# Changes at the interface of a minibinder and an Actinomycetes glycosyltransferase

The target was a glycosyltransferase from Actinomycetes.

Target sequence: PGRARRHRLLACGRLVPRKGYDLAIRALSRIPNTELLLAGGPPPEHLDGEPEARRLRELADREGVGDRVHLLGAVDPARMPALMRSAALVLCTPVYEPFGIVPLEAMACAVPVVATDVGGHRDSVADGRTGRLVTPGDPDAVAAAVRDLLGSDRVRRRYGTAGRARVLARFTWPRVADGVEQVYRRLTAGHELKSEVA

Starting minibinder: RARLSESERRRLRFAAAIMLRSARDSGDPAFARLLERFIDALYRGDDEAIREQLVRVFRRLAPSSDDPDTRRRMGRVLARR

Predicted complex (target, then binder):
Amino acid sequence: PGRARRHRLLACGRLVPRKGYDLAIRALSRIPNTELLLAGGPPPEHLDGEPEARRLRELADREGVGDRVHLLGAVDPARMPALMRSAALVLCTPVYEPFGIVPLEAMACAVPVVATDVGGHRDSVADGRTGRLVTPGDPDAVAAAVRDLLGSDRVRRRYGTAGRARVLARFTWPRVADGVEQVYRRLTAGHELKSEVA
Amino acid sequence: RARLSESERRRLRFAAAIMLRSARDSGDPAFARLLERFIDALYRGDDEAIREQLVRVFRRLAPSSDDPDTRRRMGRVLARR
Repeated sequence: PGRARRHRLLACGRLVPRKGYDLAIRALSRIPNTELLLAGGPPPEHLDGEPEARRLRELADREGVGDRVHLLGAVDPARMPALMRSAALVLCTPVYEPFGIVPLEAMACAVPVVATDVGGHRDSVADGRTGRLVTPGDPDAVAAAVRDLLGSDRVRRRYGTAGRARVLARFTWPRVADGVEQVYRRLTAGHELKSEVA
Repeated sequence: RARLSESERRRLRFAAAIMLRSARDSGDPAFARLLERFIDALYRGDDEAIREQLVRVFRRLAPSSDDPDTRRRMGRVLARR
């Protein structure tokens, strides 16, 4: 019966420890009436053989949230936008991240992001406007940011709208090409990049 | 200038992420692999690697070509229609 309300959180990417899904699961134990979907890894029929999937399921059971964590396995890329739009928030909780493609994908779908304050996330997510940046490795910080955003439909819609606007403003062909060309021209003016003392 | 500024690094990281999404969506795995190496170099701050890969990335962009189809394709991906 009656969950009075159940929100959906989505995390996606390879099933490897660096992606920090254990942080998302630990945070979920501090967030009521909410499910977490993990999209990624091998096809669903091969999840039982994936060591990281087994580890994450065991962790979810220990945290008392096993019935609220759903590992989906590999999801057809064509279906990912709809899956993202079905979520109230996308979580990106890796230990480190060279670039933040998943946050950009979520923002393009007008879905707010809660992301660890690492590497590429600092470039993609505008903290307090399109999502939240939180201390890496801190499940309480993740949970607090999620609870705050789940508490207001209006704030989530505002963040989602702002996120999509930010992505569209940055994704126009002239701005992408101009940015790359500007740097290329500066670095190759008359010469290739000079040797540099590091 | 011999070194990239942090502002330039941020611009390149954003641009590369957008191009990577486009390369994956259009089924261009060679370009996608090039962009992954480029982004990795940007993250590490490896200026020699950044320079090497930037030349290759810019060549693939071919902005000196007046190829509106390439520009339109990227624009369609970004506009989602």

All structures and effects reported here were predicted by computation and evaluated at the interface, not measured.

## Helix 1 and the neighbouring helices

Design 1 introduced Arg21Tyr, Asp47Ile and Arg71Lys into the starting binder, the first baseline, and was predicted to bind worse. Arg21, in helix 1, had formed a salt bridge with target Glu105, which a neutral tyrosine cannot do. The other two residues had no steady target contact. Losing the charge was a plausible cause, although the complex could not be modelled reliably.

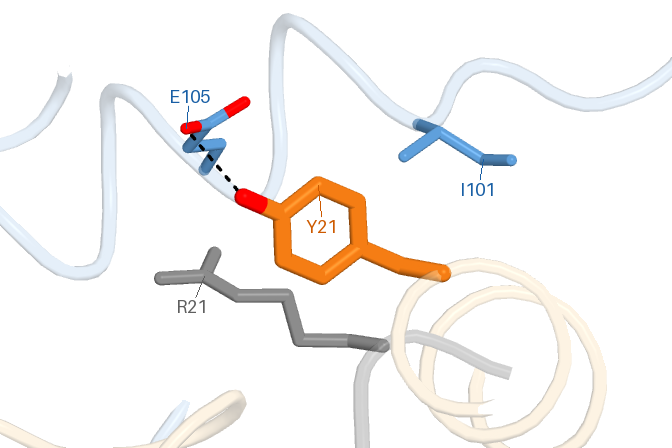
Arg21Tyr near target Ile101 and Glu105, with the old side chain in gray, the new one in orange and target residues in blue. The close-ups each come from a single predicted structure, whose polar contacts are dashed; only those that persist from model to model count as bonds in the text.

Design 2 combined Leu4Lys, Arg13Phe, Arg51Tyr and Arg71Thr, and predicted affinity fell sharply. Leu4 had rested against target Leu187, and Arg13 had paired with target Asp123, while positions 51 and 71 had no lasting contacts. Placing a charge at a hydrophobic contact may have been costly, but the binder's placement was too uncertain to tell.

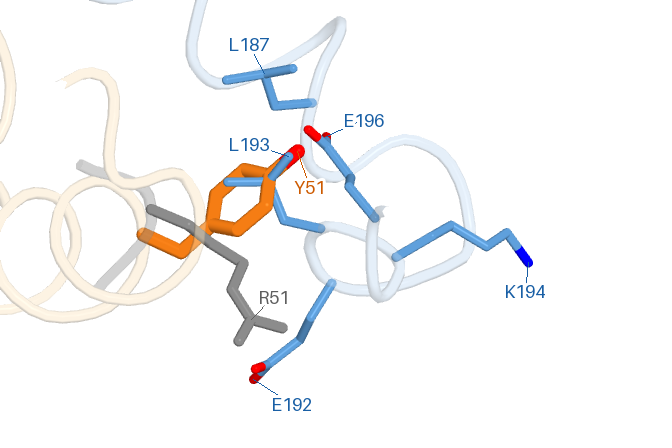
Arg51Tyr, laid onto the baseline pose, near target Leu187, Glu192 and Lys194.

With Phe14Thr and Ile39Val, design 3 was predicted to bind better and became the baseline. Phe14 had lain against target Leu104 and Ser124, whereas the smaller threonine met target Phe171. Val39, in helix 2, lacked isoleucine's contacts with target Pro98 and Phe99. The binder shifted, bringing its Ala15 against target Val176 and losing the hydrogen bond from its Arg11 to target Gln182. Reduced bulk may have let helix 1 settle more favorably.

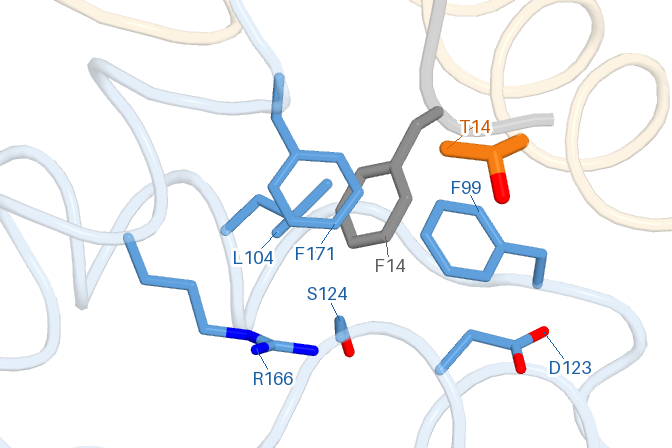
Phe14Thr among target Leu104, Asp123, Ser124 and Phe171.

## The N-terminal segment and the target's helical surface

Design 4 carried Leu4Arg, Glu8Asn, Arg11Leu and Phe31Gly. It was predicted to bind far worse and gave no dependable model of the complex. Leu4 had covered target Leu187, Glu8 had contacted target Val183 and formed a salt bridge with Arg186, and Arg11 had lain over target Gly179. Phe31 had only grazed target Trp173, but glycine there could have destabilized helix 2.

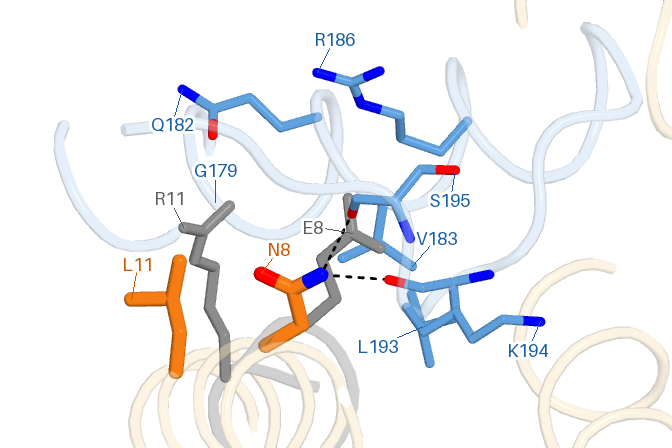
Glu8Asn and Arg11Leu near target Gly179, Val183 and Arg186.

Arg1Lys, Met19Glu, Glu52Asp and Ala79Leu, in design 5, lowered predicted affinity greatly. Of the replaced residues, only Met19 had made a substantial contact, with target Trp173. Ala79 had been at the margin, near target Ala108, Arg164 and Thr172. A carboxylate is a poor substitute for methionine against an aromatic ring, though no reliable structure emerged to support this explanation.

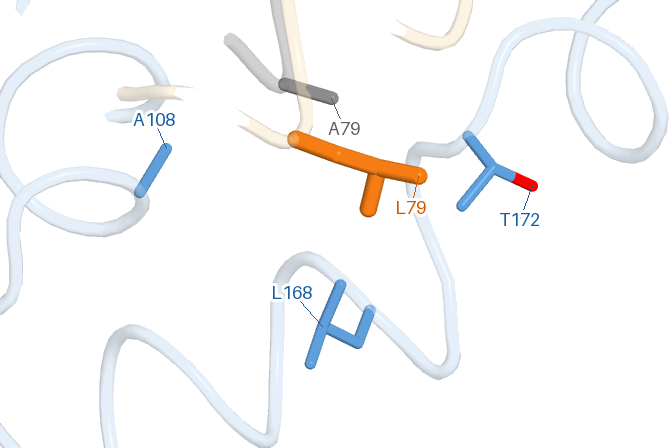
Ala79Leu beside target Ala108, Leu168 and Thr172.

For design 6, with Arg21Lys, Arg51His, Thr70Gln and Val77Ala, predicted affinity rose, and all four changes were carried forward. Lys21 kept the salt bridge to target Glu105 but gave up arginine's contact with Ile101. His51 remained marginal to target Leu187, and positions 70 and 77 made no steady contact. The binder's Met19 newly reached target Val176 and Val180. That added hydrophobic contact may have helped, but could not be traced to one change.

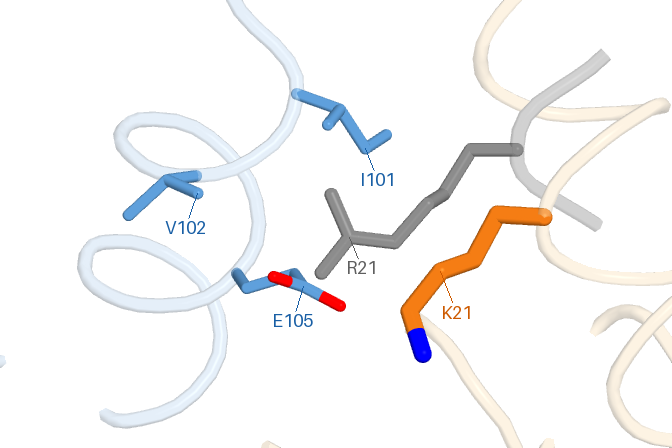
Arg21Lys beside target Ile101, Val102 and Glu105.

Design 7 introduced Ala2Pro and Arg3Ala into the N-terminal loop. Predicted affinity was essentially unchanged, and design 6 remained the baseline. Pro2 brushed target Arg186 and Leu187, as alanine had, along with His191, and the binder's Ala77 gained contact with target Trp173. Position 3 kept its hydrogen bond to target Arg186. That bond used the binder's backbone, which probably made the arginine side chain dispensable.

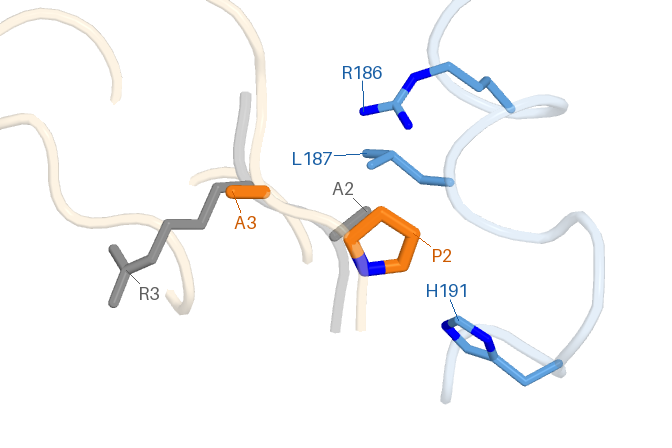
Ala2Pro and Arg3Ala near target Arg186, Leu187 and His191.

Design 8, comprising Glu8Pro, Leu12Lys, Leu54Phe and Arg80Lys, was predicted to bind much worse, and its position on the target was unresolved. Glu8 had paired with target Arg186, Leu12 had covered target Val180 and Val183, and Leu54 had met target Val183 and Tyr184. Arg80 had been peripheral. Proline could have distorted helix 1, while lysine would have brought a charge to a nonpolar patch.

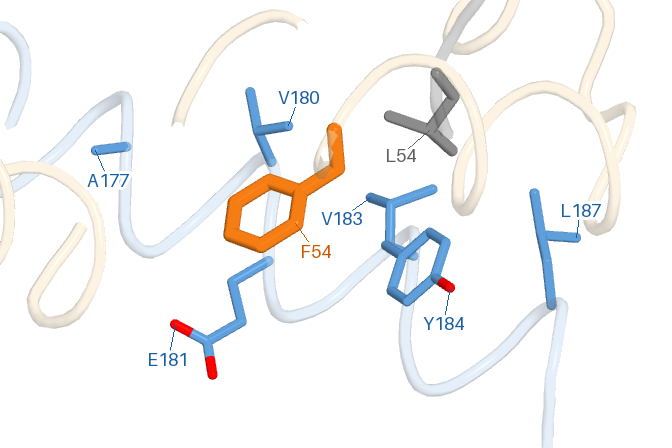
Leu54Phe, laid onto the baseline pose, near target Val180, Val183 and Tyr184.

## The middle of helix 1 and the target's aromatic residues

Design 9 brought together Thr14Gln, Ile18Val, Leu20Tyr and Tyr43Phe. Predicted affinity rose markedly, making it the baseline. Gln14 kept the contact with target Phe171 and reached Asp123, hydrogen bonding to its backbone. Val18 retained target Phe171 and Val176 but exchanged Ile101 and Leu104 for Trp173. Tyr20 lay against target Phe99 and Ile101, where leucine had made no steady contact in the previous baseline. Phe43 held target Pro98 and traded Tyr96 for Gly119.

Elsewhere, the binder's Arg13 and Lys21 fitted more closely against the target, while Met19 lost target Val176 and Val180, and Phe31 lost target Trp173. The longer polar side chain at 14 and the ring at 20 were plausible contributors, but neither was tested alone.

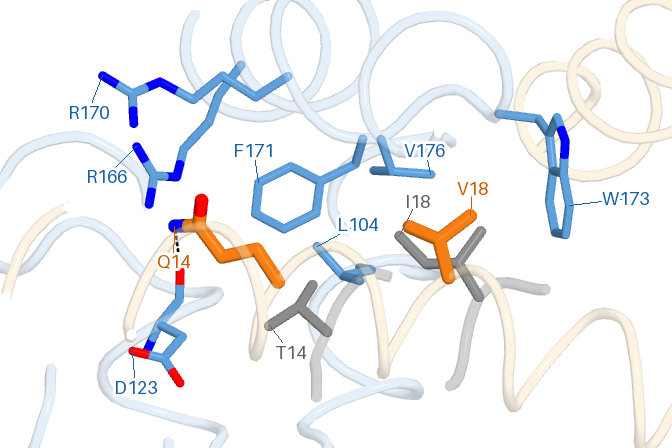
Ile18Val and Thr14Gln near target Asp123, Phe171, Trp173 and Val176.

Arg11Leu, Lys21Asn and Phe58Val gave design 10, which was predicted to bind worse. Leu11 still covered target Gly179. Asn21 kept target Ile101 but lost the salt bridge to Glu105, and Val58, in helix 3, kept target Tyr184 but no longer reached Glu181. The binder's Gln14 also loosened against target Asp123. As in design 1, a neutral residue at 21 accompanied the decline, suggesting that the charge mattered.

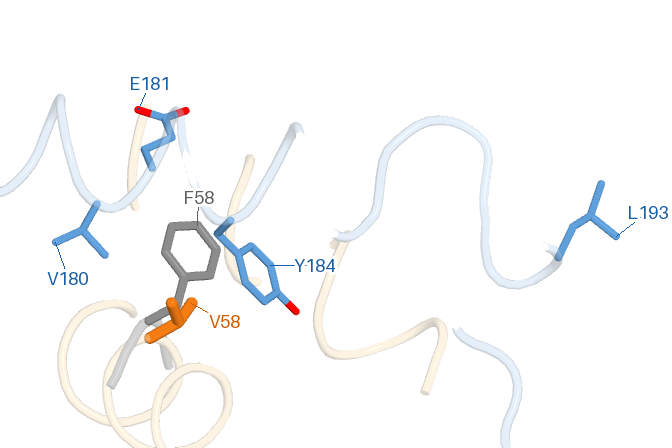
Phe58Val near target Val180, Glu181 and Tyr184.

Design 11 paired Met19Gln with Leu35Phe, and predicted affinity dropped steeply. Gln19 still touched target Trp173, but Phe35 lost leucine's contact with target Phe99. The binder moved, gaining contacts with target Phe99, Val180 and Val183 through other residues, while its Arg13 and Gln14 loosened at target Asp123 and the Gln14 hydrogen bond disappeared. Either added polarity at 19 or added bulk at 35 could have unsettled the fit.

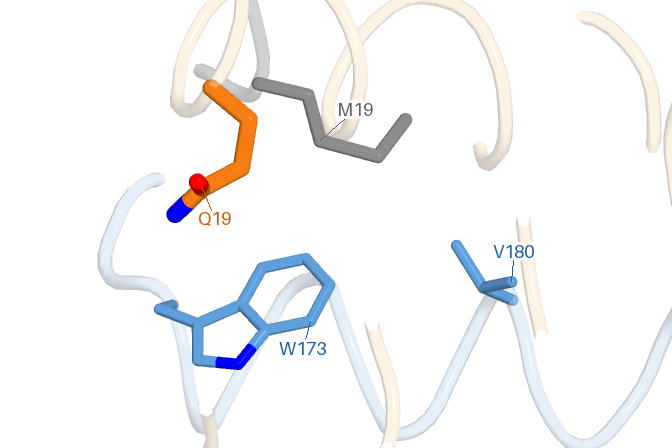
Met19Gln near target Trp173 and Val180.

Design 12, containing Ala2Arg, Gln14Ser, Ala16Met and Ala79Thr, was predicted to bind worse than the baseline. Ser14 retained target Phe171 but lost Asp123, probably because it was too short. Arg2 gained a hydrogen bond to the backbone of target Arg186 while placing like charges close together. Met16 made fuller contact with target Phe99 than alanine had, Thr79 only skimmed the target, and the binder's Ser22 lost target Trp173. The new contacts apparently did not offset the costs.

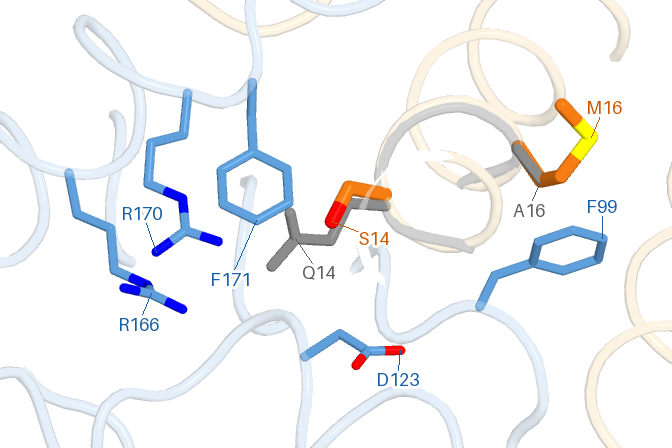
Gln14Ser and Ala16Met near target Phe99, Asp123 and Phe171.

With Ala16Asp, Tyr20Leu, Val39Ile and Arg71Gln, design 13 showed a large fall in predicted affinity and could not be placed with confidence. Ala16, Tyr20 and Val39 had all bordered target Phe99, with Val39 by now also meeting Pro98. Arg71 had no steady contact. Leu20 and Ile39 had both been accommodated in the starting binder, so the new charge at 16 was a reasonable suspect, possibly compounded by losing the tyrosine ring.

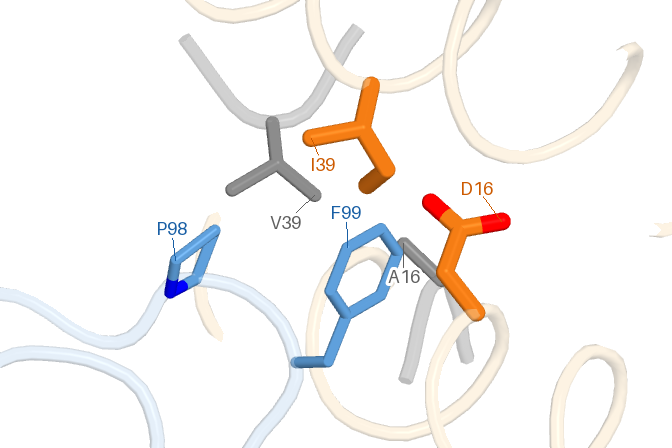
Val39Ile and Ala16Asp beside target Pro98 and Phe99.

## Target Asp123 and the edges of the interface

Arg13Leu and Gly75Asp left the predicted affinity of design 14 about level, and neither was retained. Leu13 touched target Asp123 without arginine's salt bridge, and Asp75 lost glycine's faint contact with target Trp173. The binder shifted and lost its Gln14 hydrogen bond, but gained contacts with target Phe99 and Val183 and a hydrogen bond from its Gln70 to the backbone of target Pro174. These gains may have compensated for the lost polar interactions.

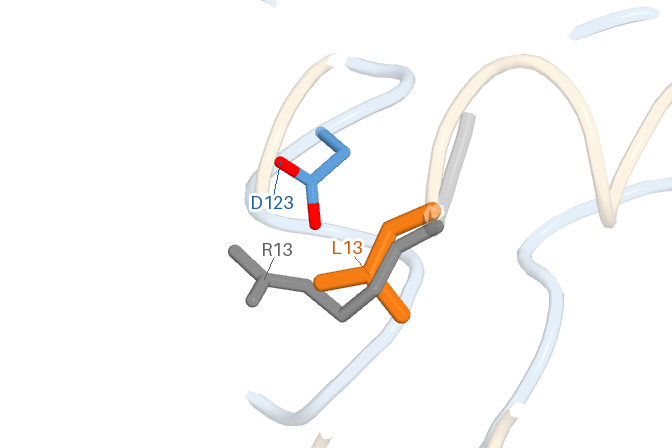
Arg13Leu beside target Asp123.

Design 15 made the changes Arg10Lys, Gln14Glu, Lys21Gln and Arg24Ile, and predicted affinity fell. Lys10 formed a salt bridge with target Asp123 but sat near the like charges of Arg166 and Arg170. Glu14 paired with target Arg170 and lost the hydrogen bond to Asp123, as expected for a side chain that normally cannot donate one. Gln21 lost target Glu105, and Ile24 lost a slight contact with target Ile101. The new salt bridges seemingly did not make up for these losses.

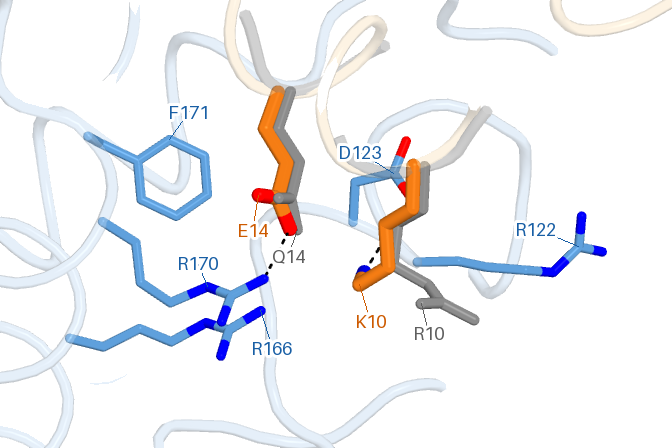
Gln14Glu and Arg10Lys among target Asp123, Arg166, Arg170 and Phe171.

Design 16 combined Leu12Phe, Ala17Leu, Arg24Glu and Leu35Phe and was predicted to bind far worse. Leu12 had fitted against target Val180 and Val183, Ala17 and Leu35 against target Phe99, and Arg24 loosely against target Ile101. Enlarging side chains at these close contacts may have crowded the interface, although no trustworthy arrangement was obtained.

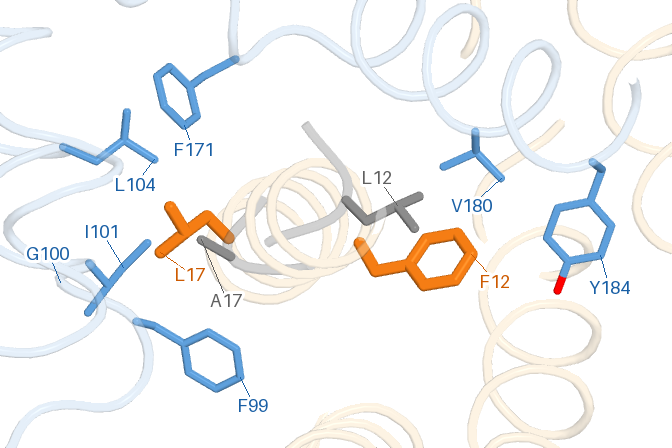
Ala17Leu and Leu12Phe near target Phe99, Ile101 and Val180.

In design 17, Glu8Pro, Val18Thr, Phe43Tyr and Arg71Phe reduced predicted affinity substantially. Pro8 lost target Val183 and the salt bridge to Arg186, and the binder's Leu4 and Arg11 also lost their contacts, suggesting a disturbed start to helix 1. Thr18 hydrogen bonded to the backbone of target Phe171 but kept only Val176 among its hydrophobic partners. Tyr43 added hydrogen bonds to the backbones of target Pro98 and Gly120, Phe71 reached target Ala177 and Val180, and the binder's Arg24 paired with target Glu105, yet these gains were not enough.

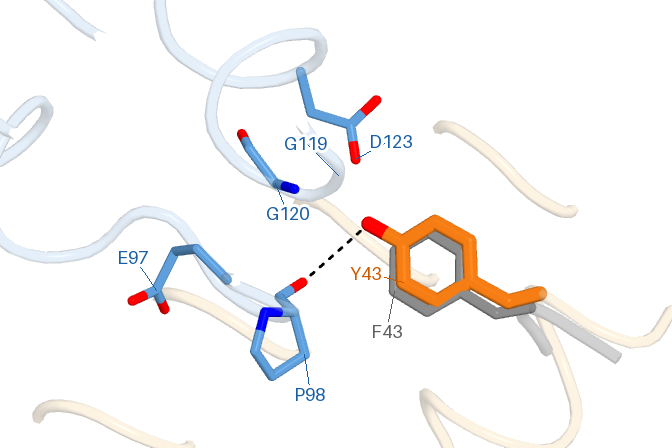
Phe43Tyr near target Pro98, Gly119 and Gly120.

Design 18, with Ala2Pro, Arg11Thr and Ser22His, was predicted to bind better and became the baseline. Pro2 made firmer contact with target Leu187 than alanine had, although the same change had brought no net gain in design 7. Thr11 and His22 kept their predecessors' contacts with target Gly179 and Trp173, respectively. The contacts did not clearly explain the improvement.

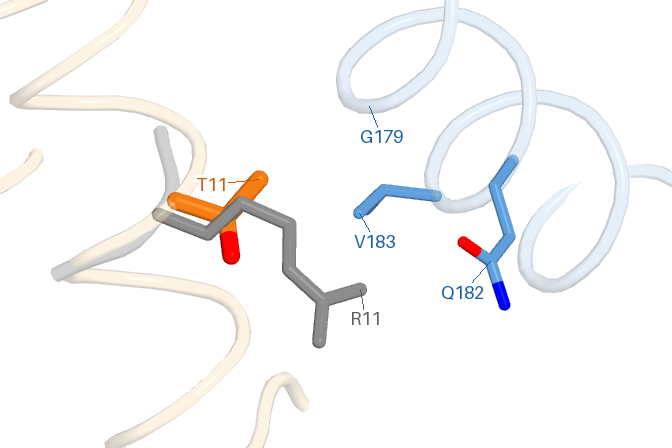
Arg11Thr near target Gly179, Gln182 and Val183.

## What the target wants from a binder

Design 18 was the best overall, carrying the changes from designs 3, 6 and 9 along with its own. It was predicted to bind far better than the starting binder, with a confidently modelled interface.

Final sequence: RPRLSESERRTLRQAAAVMYKHARDSGDPAFARLLERFVDALFRGDDEAIHEQLVRVFRRLAPSSDDPDQRRRMGRALARR

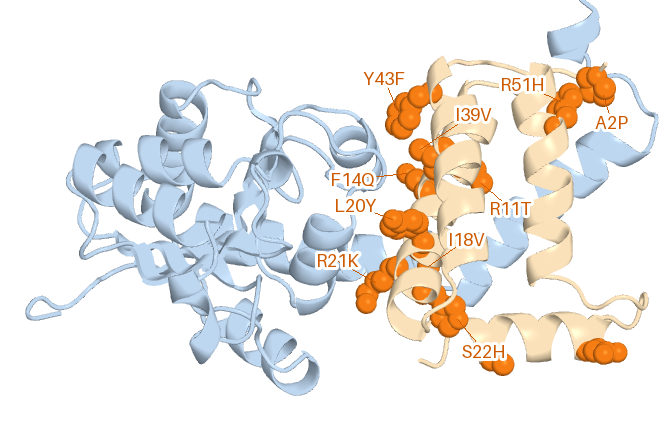
The whole final complex, with the target in pale blue, the binder in pale orange and side chains that differ from the start as orange spheres.

The predictions favored a largely hydrophobic face centred on helix 1, though changes were always made in groups and individual preferences remain inferences. Binder Leu4 and Leu12 covered target Leu187, Val180 and Val183, supported by helix 3, where Leu54 and Phe58 met target Tyr184. Binder Val18 and Met19 supplied nonpolar side chains at target Trp173, with Val18 also reaching Phe171 and Val176. Around target Pro98 and Phe99, the favored combination was small residues at binder positions 17 and 39 and aromatic rings at 20 and 43.

Among polar contacts, the predictions favored an acidic residue at binder position 8 for target Arg186, a basic one at 21 for target Glu105, and glutamine at 14, long enough to donate a hydrogen bond to the backbone of target Asp123. The arginines at binder positions 3 and 13 appeared replaceable.

The predictions argued against proline at binder position 8, neutral residues at 21, charges at 4, 12, 16 or 19, and extra bulk at 12, 17 or 35. New hydrogen bonds and salt bridges did not reliably raise predicted affinity when established contacts were lost alongside them.